The target was a glutamine-binding periplasmic protein from Clostridia, or possibly one domain of it: MILFKRINLLIMAIAMGMGLTACTRTHKVTISVDNTTGQEMPAETKKYVIATNVFFAPFEFQNDAGEYVGIDIDLLEAVAQDQGFTYELRHMTFNEVLQSVAEGQVDGALAGISITEERKEFFDYSKPYFEGGIVLGTDASRRDINSYEDLAGKTVAVAVAAGTEAEAFAESIQERYGFEIVIFQEFKDVYTDVLEGNSQAFFEDYPVLGYIISQGLQFKIISDIERKSPYGFIVPKGQNPELLEMFNEGLKNLKKSGKYEEILQTYIHD

The starting binder was a nanobody (VHH) of 113 residues: EVQLVESGGGVVQPGGSLRLSCVASRITEPPKIMAWYRQTPGNQRDWLATILLSGKTSYADSVKGRFTVSRDNAKNTVYLQMNSLRPEDTALYYCRDFLNDYWGQGTLVTVSS

The site on the target comprised helical residues K188, D189, Y191, T192, L195, E196 and Q215, strand residue D139, and loop residues D64, S141, G216, L217 and Q218. Numbering runs sequentially along each chain and follows no antibody scheme. All structures and effects on binding described here were predicted by computation, and none was measured.

In the starting model, the binder's CDR1 formed a salt bridge from K32 to target D189 and rested I33 against T192 and L217. In CDR2, L52 lay on target L195 and E196, S54 hydrogen-bonded to E196, and K56 paired with D139. In CDR3, R96 hydrogen-bonded to target Q215, F98 lay against I212, Q215 and L217, and L99 met K188. Binder framework residues Y37, R45 and W47 also reached the target.

Round 1 introduced F98M/N100D/D101N into CDR3, and the modelled interface improved. The aromatic F98 had covered target I212, Q215 and L217, whereas the slimmer, flexible methionine settled on G216 and L217. Binder N100 had only grazed target K188, but the negatively charged aspartate formed a salt bridge with it. Position 101 made no stable contact in either form.

The pose moved as well. Binder S54 gained a backbone hydrogen bond to target E196, and R96 now bonded to the backbone of Q215. Binder I33, R45 and W47 lost their packing against T192, D64 and G216, respectively. This round alone could not apportion credit among the swaps, and all three were carried forward.

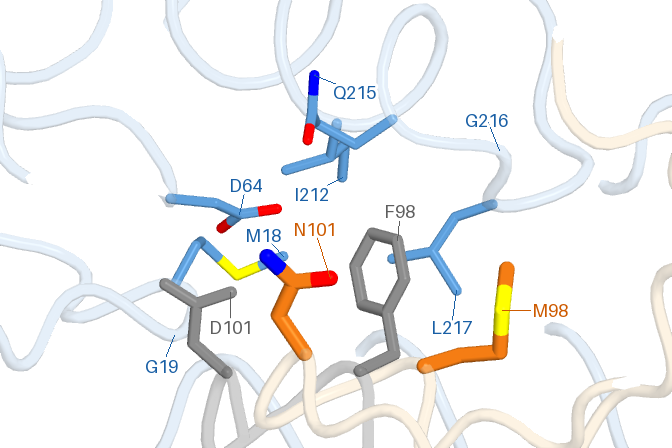
The F98M and D101N swaps with target residues including I212, Q215, G216 and L217, with old side chains in gray, new ones in orange and target residues in blue. The close-ups each come from a single predicted structure, whose polar contacts are dashed; the text follows the consensus of the predictions, so the two can differ.

In round 2, L52V/S54N/D100S underperformed the best design so far in silico. In CDR2, the smaller valine still lay on target L195 and E196, and asparagine at 54 kept hydrogen bonds to E196 while also packing against it. In CDR3, serine at 100 gave up the salt bridge and made no lasting contact. The pose shifted, bringing binder I33 onto target L195 and taking L99 off Y191. The weaker hold around K188 and Y191 was a plausible cause, although the swaps were not tested separately. None was kept.

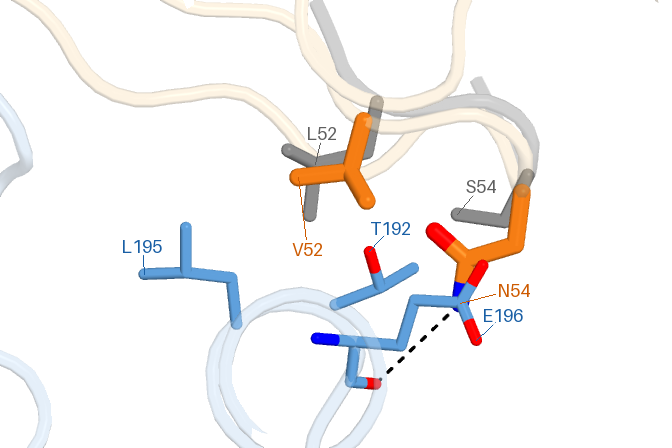
The L52V and S54N swaps beside target T192, L195 and E196.

Round 3 tested R96H in CDR3, and the modelled interface deteriorated sharply. Arginine had donated a hydrogen bond to the backbone of target Q215. With histidine, the binder could not be placed reliably, so no new contacts could be read. Histidine is shorter and mostly uncharged at neutral pH, and it may have been unable to serve the same backbone group. R96 stayed.

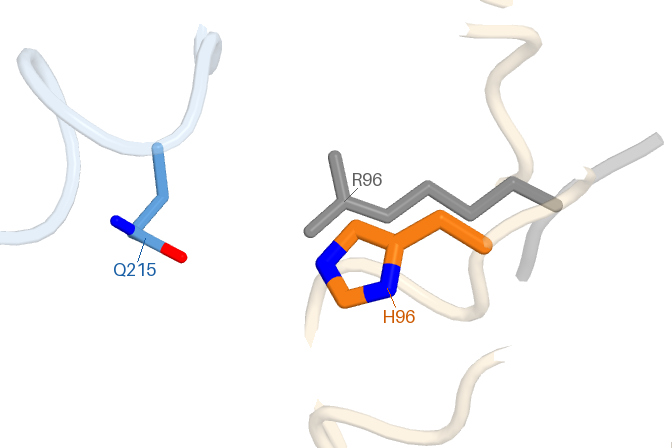
The R96H swap with target Q215.

R96F, in round 4, also underperformed by a wide margin in silico. Again the prediction yielded no trustworthy arrangement of the complex. A phenylalanine side chain cannot donate the hydrogen bond that arginine made to the target's Q215 backbone. Taken with the histidine result, this suggested that a rigid ring was a poor substitute for a long, positively charged donor, and the swap was discarded.

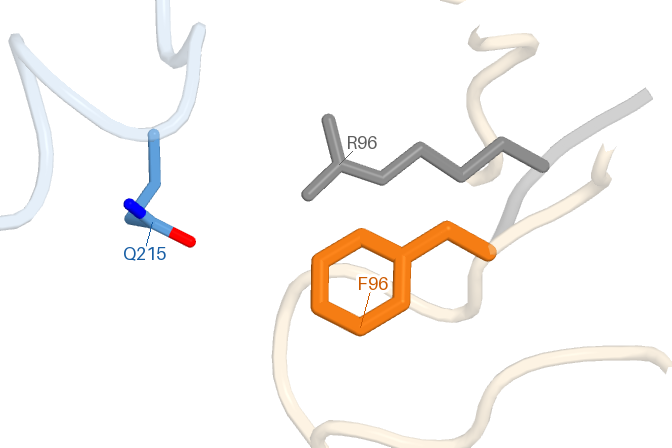
The R96F swap with target Q215.

With R96K in round 5, the modelled interface improved. Lysine preserved both the positive charge and the hydrogen bond to the backbone of target Q215, and the pose shifted. Its compact amino group may have fitted more easily than arginine's broad guanidinium, but the contacts were unchanged and did not explain the gain. K96 became part of the best design so far.

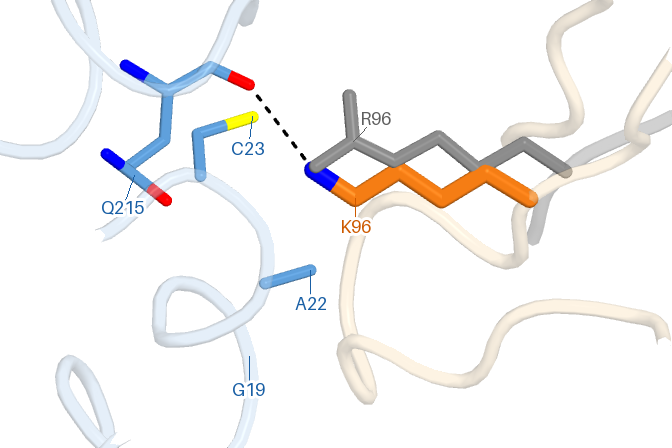
The R96K swap with target G19, A22, C23 and Q215.

Round 6 restored the original CDR3 residue with M98F, which fell far short of the best design so far in silico. The ring left target G216 and again lay on I212, Q215 and L217. Other starting contacts returned with it: binder I33 on T192, R45 on D64 and W47 on G216. Meanwhile, binder S54 lost its backbone hydrogen bond to E196, and K96 lost its bond to the backbone of Q215.

This swap isolated position 98 and implied that methionine had contributed to the gain in round 1. The bulkier ring appeared to favor extra packing at the expense of more valuable hydrogen bonds. M98 was retained.

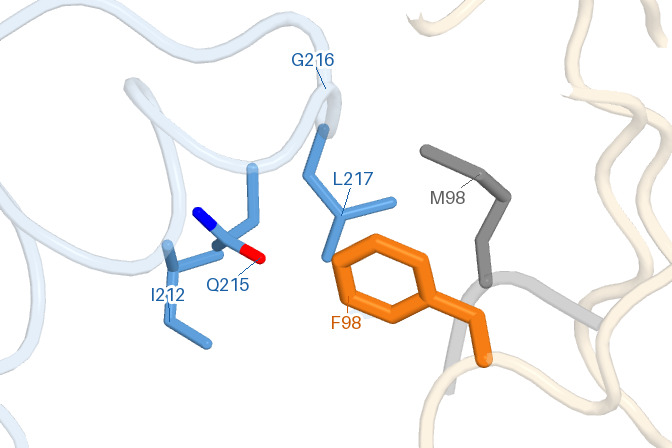
The M98F swap among target I212, Q215, G216 and L217.

The modelled interface deteriorated in round 7, which tested D100G in CDR3. The salt bridge to target K188 disappeared, glycine made no persistent contact in its place, and the pose moved. Losing the side chain probably removed an anchor, and glycine may also have loosened the loop. The aspartate remained.

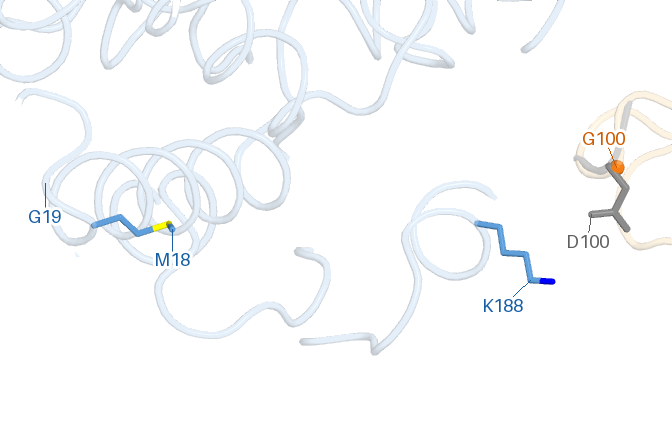
The D100G swap with target M18, G19 and K188.

Round 8 placed S58R in CDR2, and this design outperformed the best so far in silico. Serine had only brushed target Q218. Arginine packed along that glutamine, hydrogen-bonded to it and formed a salt bridge with target D139, while binder K56 lost its own salt bridge to D139. The acid thus changed partners, and the net benefit plausibly came from one long side chain engaging both D139 and Q218. R58 was carried forward.

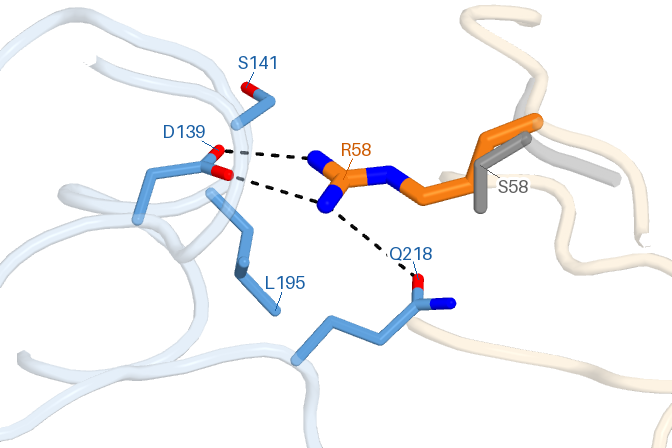
The S58R swap with target D139, S141, L195 and Q218.

In round 9, the CDR3 swap L99G caused a large deterioration of the modelled interface. Leucine had lain against target K188 and Y191, where a lysine's aliphatic stem and a tyrosine's ring offer a nonpolar surface. Glycine kept only a marginal contact with K188. Binder I33 moved onto Y191 but evidently did not compensate. The result pointed to a need for hydrophobic bulk at 99, possibly also for a less flexible backbone, and leucine was kept.

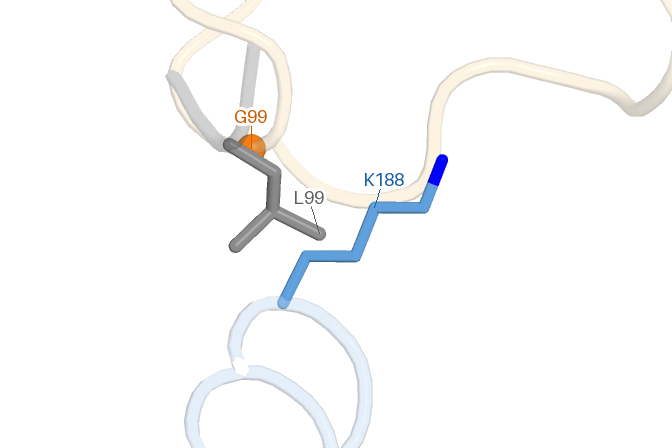
The L99G swap near target K188, with the earlier binder superposed on the new pose.

D100N, tested in round 10, left the modelled interface about as good as before. The neutral amide replaced the salt bridge to target K188 with a hydrogen bond, and binder L99 gained contact with L217. A negative charge at this CDR3 position therefore seemed dispensable when the contact with K188 survived. With no gain, the best design so far kept D100.

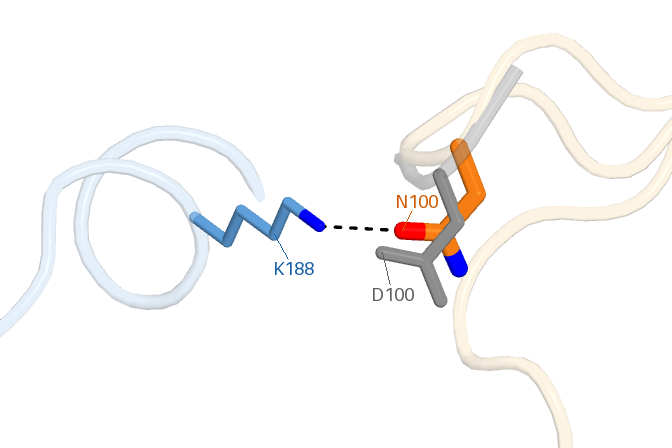
The D100N swap beside target K188.

Round 11 tried D100Y, which likewise performed on a par with the best design so far in silico. Tyrosine packed against target K188 in place of the salt bridge. Aspartate, asparagine and tyrosine thus each engaged the lysine differently, with similar results, whereas glycine and serine failed to hold it and appeared in poorer designs. Reaching K188 apparently mattered more than the type of interaction. D100 again stayed.

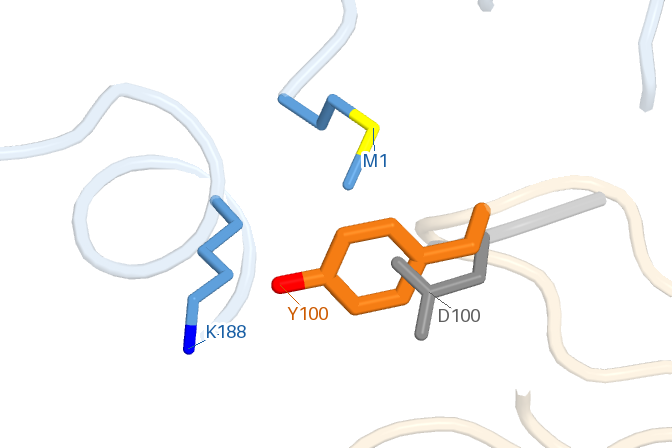
The D100Y swap with target M1 and K188.

In round 12, L52M in CDR2 made no appreciable difference to the modelled interface. Methionine lay on target L195 and E196 just as leucine had. Both side chains are nonpolar and similar in volume, so this patch seemed tolerant of a change in shape. L52 was left in place.

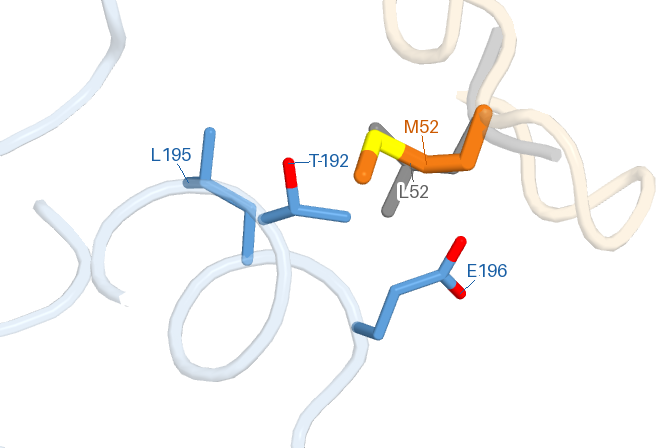
The L52M swap beside target T192, L195 and E196.

The CDR2 swap R58N underperformed in silico in round 13. Asparagine preserved a hydrogen bond to target Q218 but lost both the packing against it and the salt bridge to D139. As with the original serine, a short neutral side chain did less well than arginine, suggesting that length, charge or both were needed. R58 was retained.

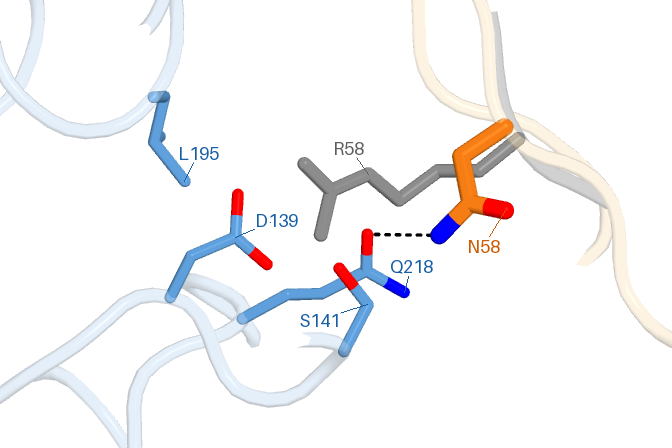
The R58N swap with target D139, S141, L195 and Q218.

Round 14 combined L52G/R58Y/L99F, and the modelled interface deteriorated severely. No dependable pose was obtained. In CDR2, glycine removed the side chain that had covered target L195 and E196, and tyrosine removed the charge that had paired with D139. In CDR3, phenylalanine put a larger ring where leucine had met K188 and Y191. Any of these could have contributed, and none was adopted.

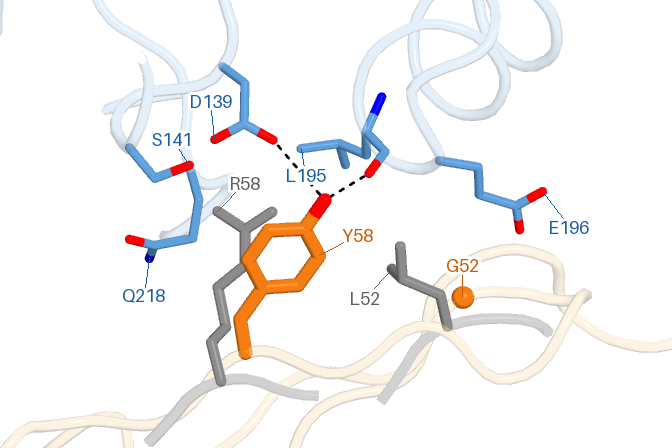
The R58Y and L52G swaps with target D139, S141, L195, E196 and Q218.

The best design overall came from round 8 and carried S58R/R96K/F98M/N100D/D101N. It far outperformed the starting nanobody in silico, and its interface was predicted with confidence. Its sequence was: EVQLVESGGGVVQPGGSLRLSCVASRITEPPKIMAWYRQTPGNQRDWLATILLSGKTRYADSVKGRFTVSRDNAKNTVYLQMNSLRPEDTALYYCKDMLDNYWGQGTLVTVSS

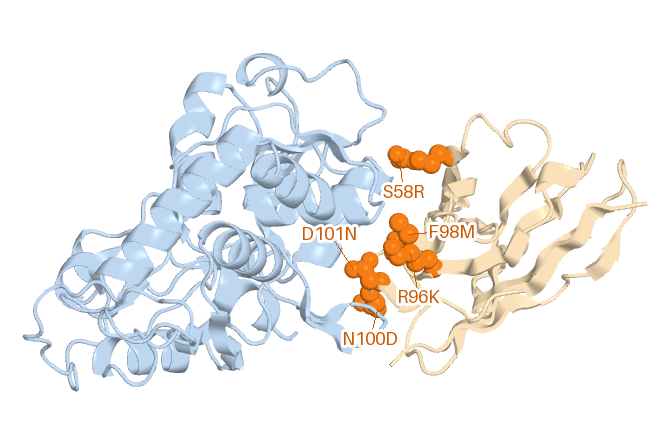
The final complex, with the target in pale blue, the binder in pale orange and the side chains that differ from the start as orange spheres.

Overall, the predictions favored a binder anchored through CDR3 and CDR2. In CDR3, they preferred a long, positive donor at 96 for the backbone of target Q215, with lysine ahead of arginine. They also preferred a flexible methionine at 98 against G216 and L217, and leucine at 99 against K188 and Y191. Position 100 needed a side chain able to engage K188, whether aspartate, asparagine or tyrosine.

In CDR2, the predictions favored arginine at 58, spanning target D139 and Q218, and accepted leucine or methionine at 52 over L195 and E196. Binder K32 on target D189 and S54 on E196 persisted in the final model, but neither was tested alone, nor was D101N. The choices to avoid, as modelled, were histidine or phenylalanine at 96, phenylalanine at 98, glycine at 99 or 100, and a short neutral residue at 58.